Biochemist: The target is Carboxypeptidase regulatory-like domain-containing protein.

Target sequence: MPIITKPSSIPLATLLAGIALAGCQDSGPAIAPVSGTVTHHGKAVPNLTINFIPNNGRPSWGMTDSSGYYWLHWDEDHDGAEVGTHQVSVAFVPGSQGAESGRTKTPPATPAEQTAISSKYGIEKSPLILEVKPGSQTIDLKLD

Starting minibinder: NEEEEEEDRPVSLEEVDELMEQIRRLMEEIEGYPELEKYYGRVLDSMLRFLEKKRGKVTYRELRAVEGYVDYIEEALEEAEEQQ

Folding the sequences together gives this model.
């Protein structure tokens, strides 16, 4: 009876819950949530895949919705991007021409617009070098 | 808006599995092209691991985003093959 079995039943469960850091602090990068809006000449750009590519580490990616809004996925459990400098590039989703003319809130990019955006902001040539800071942030992409 | 409703439709395991196989093949093919592997290899790996871990819970929006990037890379691969 003086055996102290009760102290271990509660602290262990709490400690396990408190240190259930799936990424382990020893090896995980700092991840910051990132979202924003993509425009081209002031017009929202839907159905555009966005990639944030760090010099080292795991790229993050997302896709714009019908309003041109995106958010990034880092892995299955974490949204956002690693803190640090990223090269940002884009690619269009296939078949996103908006066949429902007159019903779409934001018209899809025309073939000429897609070519202009892809040739300038594709992974090989994109001039977008952006810094992800700690903490949740909005990064709008104004494509020219 | 029909486009928004289609973005919410369910995604079958077959669709996810087919896309994962397409990514694996593409990752092997770009190994022969150092610049393509440099630019695309880490993104493809990131997308493949995402699909593998989320397999039963992948949304249509997520599937389309990966498909779009894969299509873009396949076009780049075709261009590289023609220039050899």
């Amino acid at each position: 009876m003086p055996i102290i079995t009760k102290p271990s039943s509660i602290p262990l469960a709490t400690l396990l819950a408190g240190i259930a850091l799936a990424g382990c602090q020893d090896s995980g990068p700092a991840i910051a949530p990132v979202s924003g809006t993509v425009t081209h000449h002031g017009k929202a750009v839907p159905n555009l895949t966005i990639n944030f590519i760090p010099n080292n580490g795991r790229p993050s990616w997302g896709m714009t919705d019908s309003s041109g809004y995106y958010w990034l996925h880092w892995d299955e459990d974490h949204d956002g991007a690693e803190v640090g400098t990223h090269q940002v590039s884009v690619a269009f989703v296939p078949g996103s021409q908006g066949a429902e003319s007159g019903r779409t809130k934001t018209p899809p990019a025309t073939p000429a617009e897609q070519t202009a955006i892809s040739s300038k902001y594709g992974i090989e040539k994109s001039p977008l070098i952006l810094e992800v800071k700690p903490g949740s942030q909005t990064i709008d992409l104004k494509l020219d | 808006n029909e486009e928004e409703e289609e973005e919410d439709r369910p995604v079958s395991l077959e669709e996810v599995d087919e896309l994962m196989e397409q990514i694996r093949r593409l990752m092997e093919e770009i190994e022969g092209y150092p610049e393509l592997e440099k630019y695309y290899g880490r993104v493809l790996d990131s997308m493949l691991r995402f699909l593998e871990k989320k397999r039963g819970k992948v949304t249509y929006r997520e599937l389309r985003a990966v498909e779009g990037y894969v299509d873009y890379i396949e076009e780049a691969l075709e261009e590289a093959e023609e220039q050899q």

Structural biologist: Every structure and binding outcome we discuss is a computational prediction, not a measurement.

Biochemist: Round one combines V43L, E62D and R64Y. Is the effect on affinity enhancing, neutral or detrimental?

Structural biologist: Detrimental, the prediction says. On binder helix 3, Leu43 trades the target's Ile53 for Asn51 and Trp61. On helix 4, the shorter Asp62 loses target His73, while Tyr64 keeps target Val93 and adds Arg103. No single mutation can be blamed, and the starting design remains the current lead.

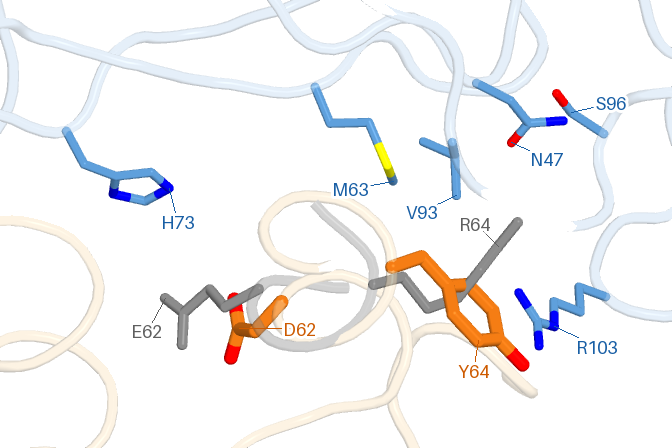
R64Y and E62D near target His73, Val93 and Arg103, with old side chains gray, new ones orange and target residues blue. Each close-up shows one of several predicted models, with close polar atoms joined by dashes; a bond that most other predictions lack is treated as absent in the text.

Biochemist: Is E4K with Y39H and Y40H an improvement or a regression?

Structural biologist: Neither; predicted binding is on par, so the lead stands. Lys4, on binder helix 1, loses a hydrogen bond to target Ser66. On helix 3, His39 lets go of target Ile123, while His40 gains a hydrogen bond to target Glu124. These may offset each other.

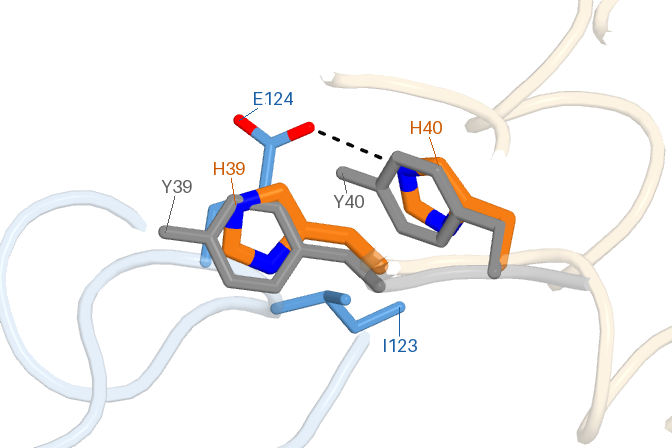
Y39H and Y40H beside target Ile123 and Glu124.

Biochemist: How would you categorise R61M, on helix 4?

Structural biologist: Affinity-reducing in the model. The binder's Arg61 hydrogen-bonds to the backbone of target Met63 and rests against Trp71. Methionine still touches the target's Met63 and Asp65 but loses that bond and the ring contact, and the binder shifts position.

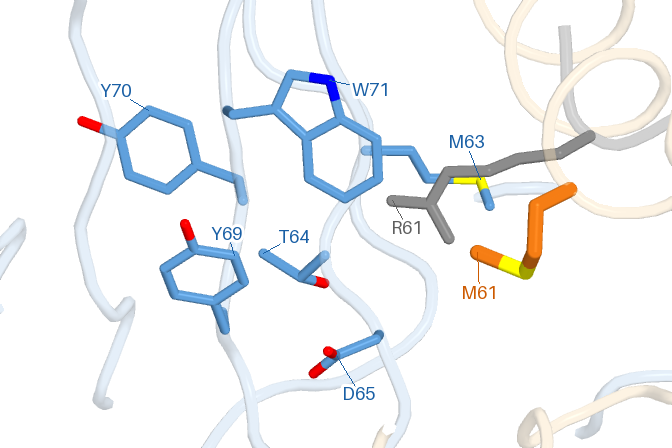
R61M among target Met63, Asp65 and Trp71.

Biochemist: Good or bad for binding: E4D?

Structural biologist: Neither, as computed, so it isn't kept. The shorter acid retains the hydrogen bond to target Ser66 and adds one to its backbone, but sits near target Asp65, where repulsion may cancel the gain.

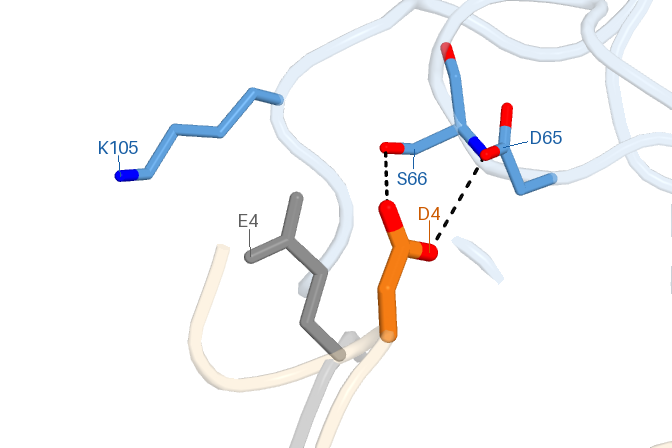
E4D with target Asp65, Ser66 and Lys105.

Biochemist: After R42W, does the binder hold on more or less avidly?

Structural biologist: Far less avidly, by the prediction. Arg42, on binder helix 3, hydrogen-bonds to the target backbone at Pro54 and Gly57. With tryptophan, the binder cannot be placed reliably, so there are no new contacts to interpret. A rigid ring probably substitutes poorly for arginine's flexible reach and hydrogen-bond donors.

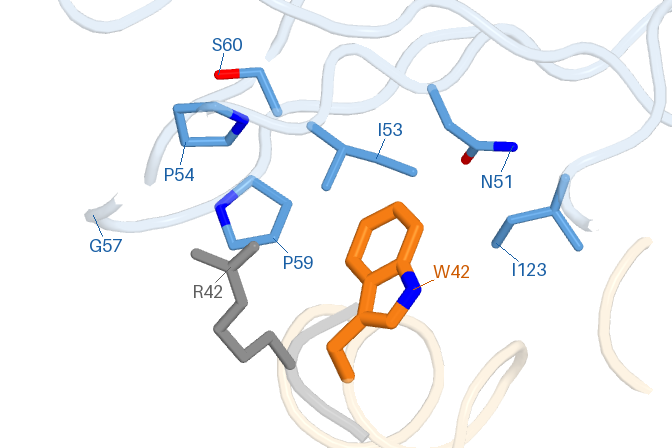
R42W near target Pro54, Gly57 and Pro59.

Biochemist: How do you classify F50W, also on helix 3?

Structural biologist: Detrimental to predicted affinity. The binder's Phe50 lies against target Trp61, His73, Asp75 and Glu76. Tryptophan keeps the aromatic neighbours but loses the acidic ones, suggesting that the larger ring fits this surface less well.

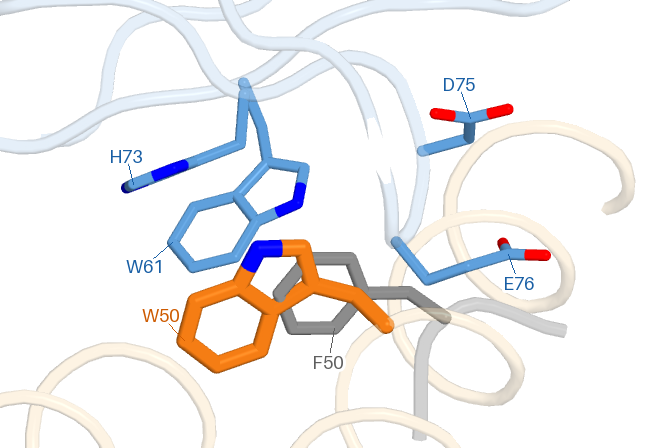
F50W with target Trp61, His73, Asp75 and Glu76.

Biochemist: Is Y40T an improvement or a regression over the current lead?

Structural biologist: A predicted improvement, and it becomes the current lead. The binder's Tyr40 leans on target Ile123, which threonine only grazes. Binder Tyr69 and Tyr72 now reach that isoleucine, with Tyr69 giving up its hydrogen bond to target Asn51. Removing bulk may help the helices settle, though similar changes accompany the neutral variant containing Y40H, so they cannot fully explain the gain.

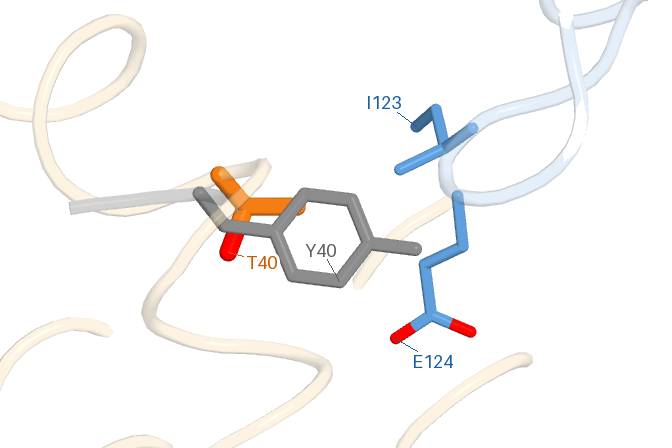
Y40T beside target Ile123 and Glu124.

Biochemist: Which category fits R61D, A65E and Y72I together?

Structural biologist: Strongly affinity-reducing in the prediction, which yields no trustworthy bound arrangement. In the current lead, these helix 4 positions touch target Trp71, Trp61 and Ile123, respectively. Reversing a charge, crowding an acid into alanine's space or removing a ring could each hurt; this round cannot separate them.

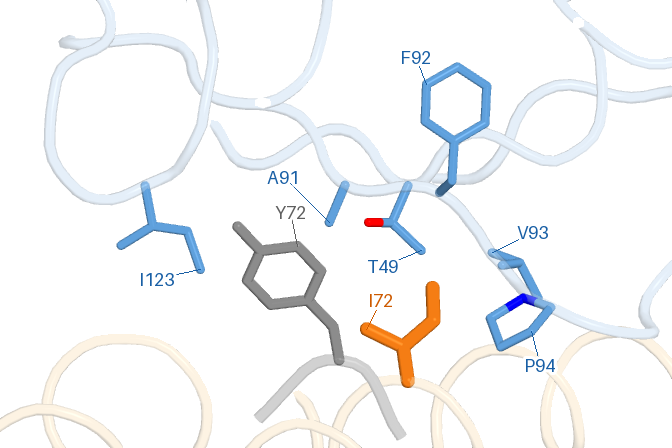
Y72I near target Ala91, Pro94 and Ile123.

Biochemist: Is D71K good or bad for binding?

Structural biologist: Neither good nor bad, as modelled, and the aspartate stays. Either side chain reaches from helix 4 to target Pro94, so that contact seems indifferent to the sign of the charge.

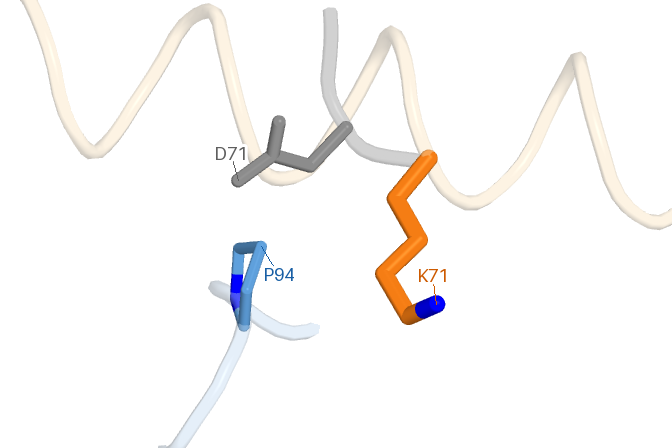
D71K next to target Pro94.

Biochemist: Does R42A make binding more or less avid?

Structural biologist: Less avid, the model suggests. Alanine still touches target Pro59 but cannot make arginine's hydrogen bonds to the backbone of Pro54 and Gly57. With both a small and a large replacement faring worse, those bonds look valuable.

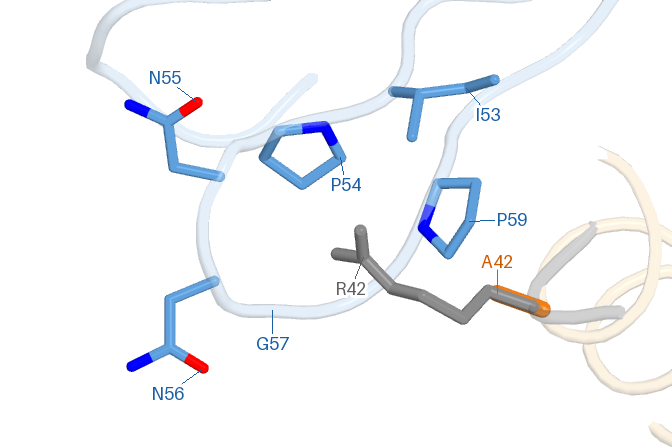
R42A near target Pro54, Gly57 and Pro59.

Biochemist: Take M47V, V66Y and Y69W together: enhancing, neutral or detrimental?

Structural biologist: Highly detrimental to computed affinity. On helix 3, Val47 loses methionine's contact with target Trp61. On helix 4, Tyr66 still touches that ring, and Trp69 spreads across the target strands around Asn51 and Ala91. Meanwhile, binder Ser46 loses hydrogen bonds to target Arg58 and Pro59. Added bulk on one helix may unseat the other, though no mutation is isolated.

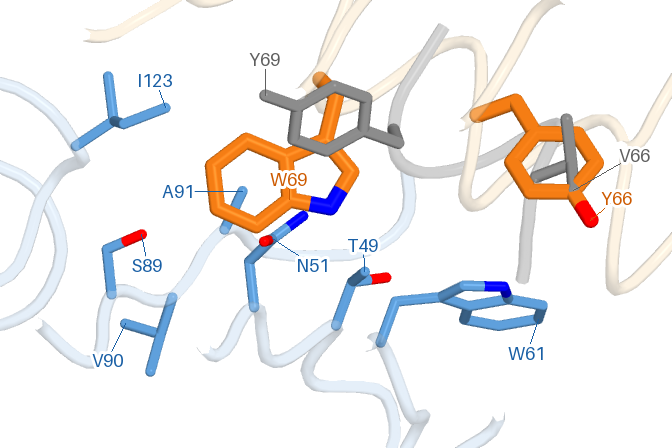
V66Y and Y69W with target Asn51, Trp61, Ala91 and Ile123.

Biochemist: Is S46Y a step forward or back?

Structural biologist: A long step back in predicted binding. In the current lead, Ser46 on helix 3 hydrogen-bonds to target Trp61 and the Pro59 backbone, and through its own backbone to Arg58. Tyrosine lies along target Gly57 to Pro59 without those bonds. This close approach probably needs a small polar residue.

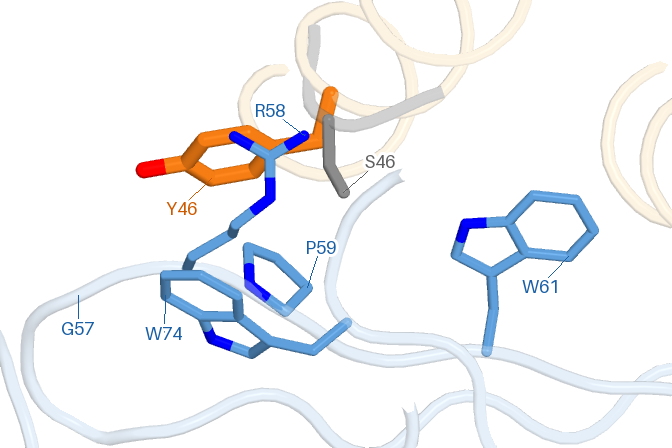
S46Y near target Gly57, Arg58, Pro59 and Trp61.

Biochemist: How would you categorise E35I?

Structural biologist: Affinity-neutral by prediction, and not adopted. Glu35, on binder helix 3, sits near the similarly charged target Glu124. Isoleucine removes that pairing but hardly reaches the target, so the repulsion presumably costs little.

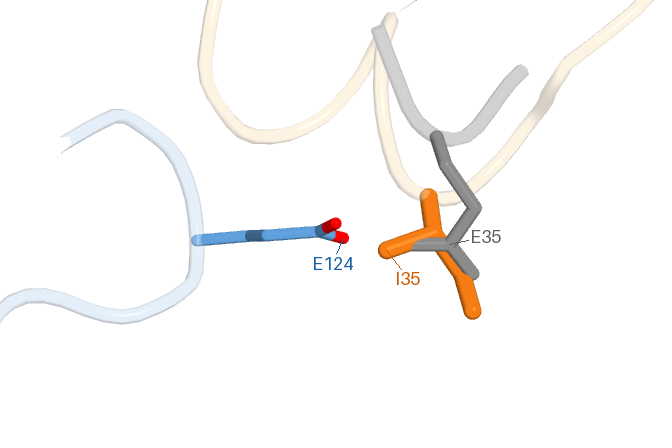
E35I beside target Glu124.

Biochemist: Good or bad: R61I?

Structural biologist: Bad for modelled binding. Isoleucine merely brushes target Met63, losing arginine's hydrogen bond to that backbone and its contact with target Trp71. As with methionine, a hydrophobic side chain appears insufficient here.

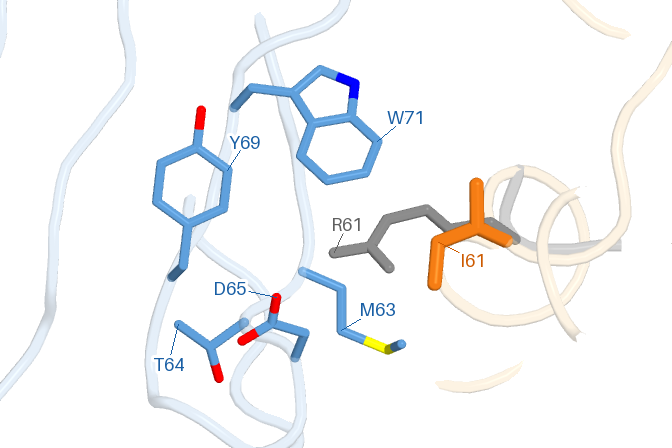
R61I among target Met63, Asp65 and Trp71.

Biochemist: After I73A, is binding tighter or looser?

Structural biologist: Apparently neither; predicted binding is unchanged, and so is the lead. Neither residue at this helix 4 position contacts the target consistently. Contacts gained elsewhere, including binder Val43 with target Asn51, bring no evident benefit.

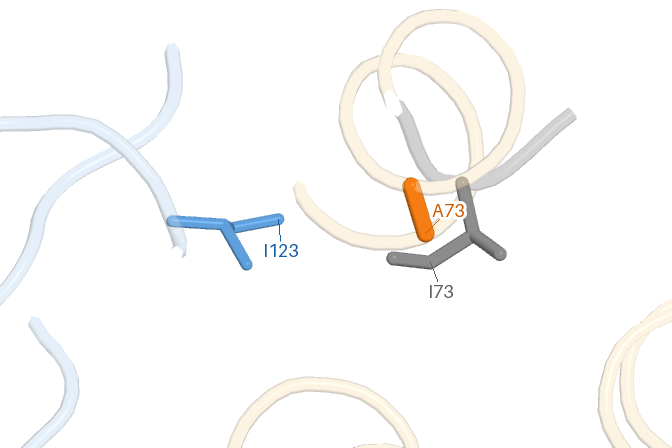
I73A with target Ile123.

Biochemist: How do you classify the combination of E7L, Y39A and R49D?

Structural biologist: Enhancing, in the prediction, and all three join Y40T in the current lead. On binder helix 3, Arg49 faces another positive charge, target Arg58; aspartate turns that into a salt bridge, although target Glu76 is close. Ala39 retains only a faint contact with target Glu124, and Leu7 on helix 1 just skims target Met63. The charge reversal is a plausible cause, but it isn't tested alone, and the whole binder shifts, losing the hydrogen bonds from its Ser46 and Arg61 to the target backbone.

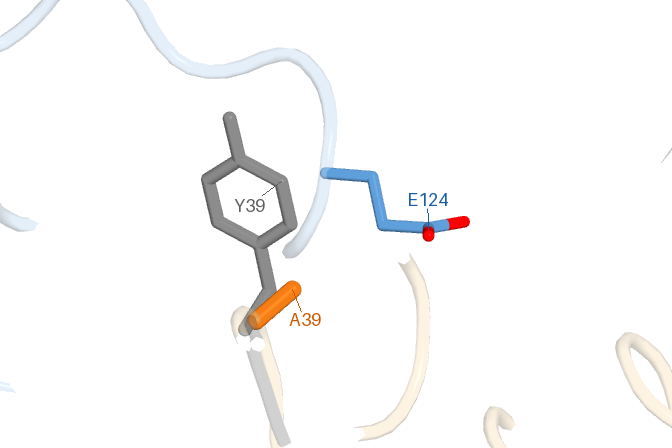
Y39A beside target Glu124, with the old binder superimposed on the new pose.

Biochemist: Is E6R an improvement or a regression?

Structural biologist: Neither; it is computed to perform on par and isn't carried forward. This helix 1 position has no lasting contact with the target whichever charge it carries.

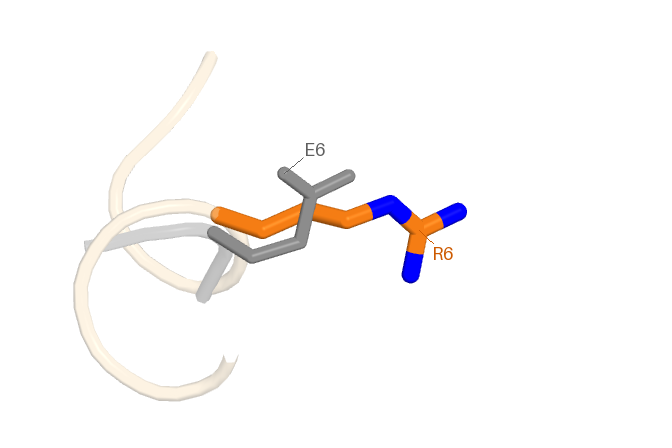
E6R, with no target residue near enough to draw.

Biochemist: Is Y69T affinity-enhancing, affinity-reducing or affinity-neutral?

Structural biologist: Affinity-enhancing, as predicted, so it enters the current lead. Tyr69 on binder helix 4 rests against target Asn51 and Ile123, whereas threonine hydrogen-bonds to Asn51. The binder's Thr40 and Val43 now meet target Ile123, and its Arg42 regains contact with target Pro59. A small polar side chain may satisfy the asparagine while letting helix 3 settle closer, which also fits the poor showing of the variant containing Y69W.

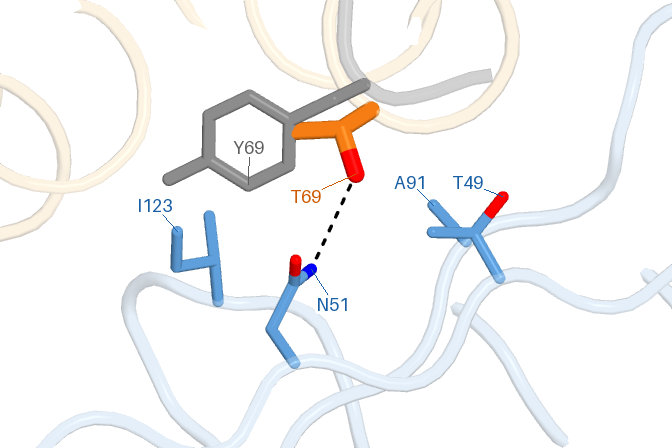
Y69T among target Thr49, Asn51, Ala91 and Ile123.

Biochemist: Which design comes out best overall?

Structural biologist: The one carrying E7L, Y39A, Y40T, R49D and Y69T. It is predicted to bind far better than the starting design, and its interface is modelled with confidence.

Final sequence: NEEEEELDRPVSLEEVDELMEQIRRLMEEIEGYPELEKATGRVLDSMLDFLEKKRGKVTYRELRAVEGTVDYIEEALEEAEEQQ

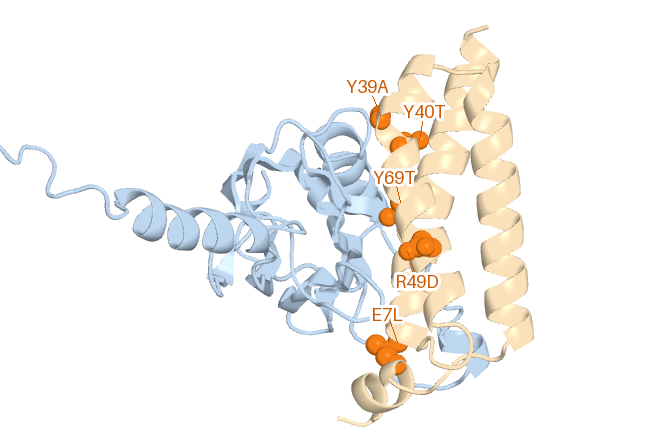
The final complex, with the target pale blue, the binder pale orange and side chains that differ from the start as orange spheres.

Biochemist: So what does this target want from a binder?

Structural biologist: The predictions favor an interface carried by binder helices 3 and 4. On helix 3, they favor Arg42 for hydrogen bonds to the target backbone, and a small polar Ser46 against the target loop around Arg58. An acid at binder position 49 complements that arginine, though its benefit appears only in combination. The binder's Met47, Phe50, Ala65 and Val66 form a nonpolar patch around target Trp61, with phenylalanine preferred to tryptophan at 50. At binder position 61, arginine outperforms methionine and isoleucine, perhaps through its contact with target Trp71, which persists after its hydrogen bond is gone.

Near target Ile123 and Asn51, the predictions favor threonine over tyrosine at binder positions 40 and 69. Single mutations at 4, 6, 35, 71 and 73 make little difference. The things to avoid are losing the binder's arginines at 42 and 61, and putting bulkier aromatic side chains at 42, 46 or 50.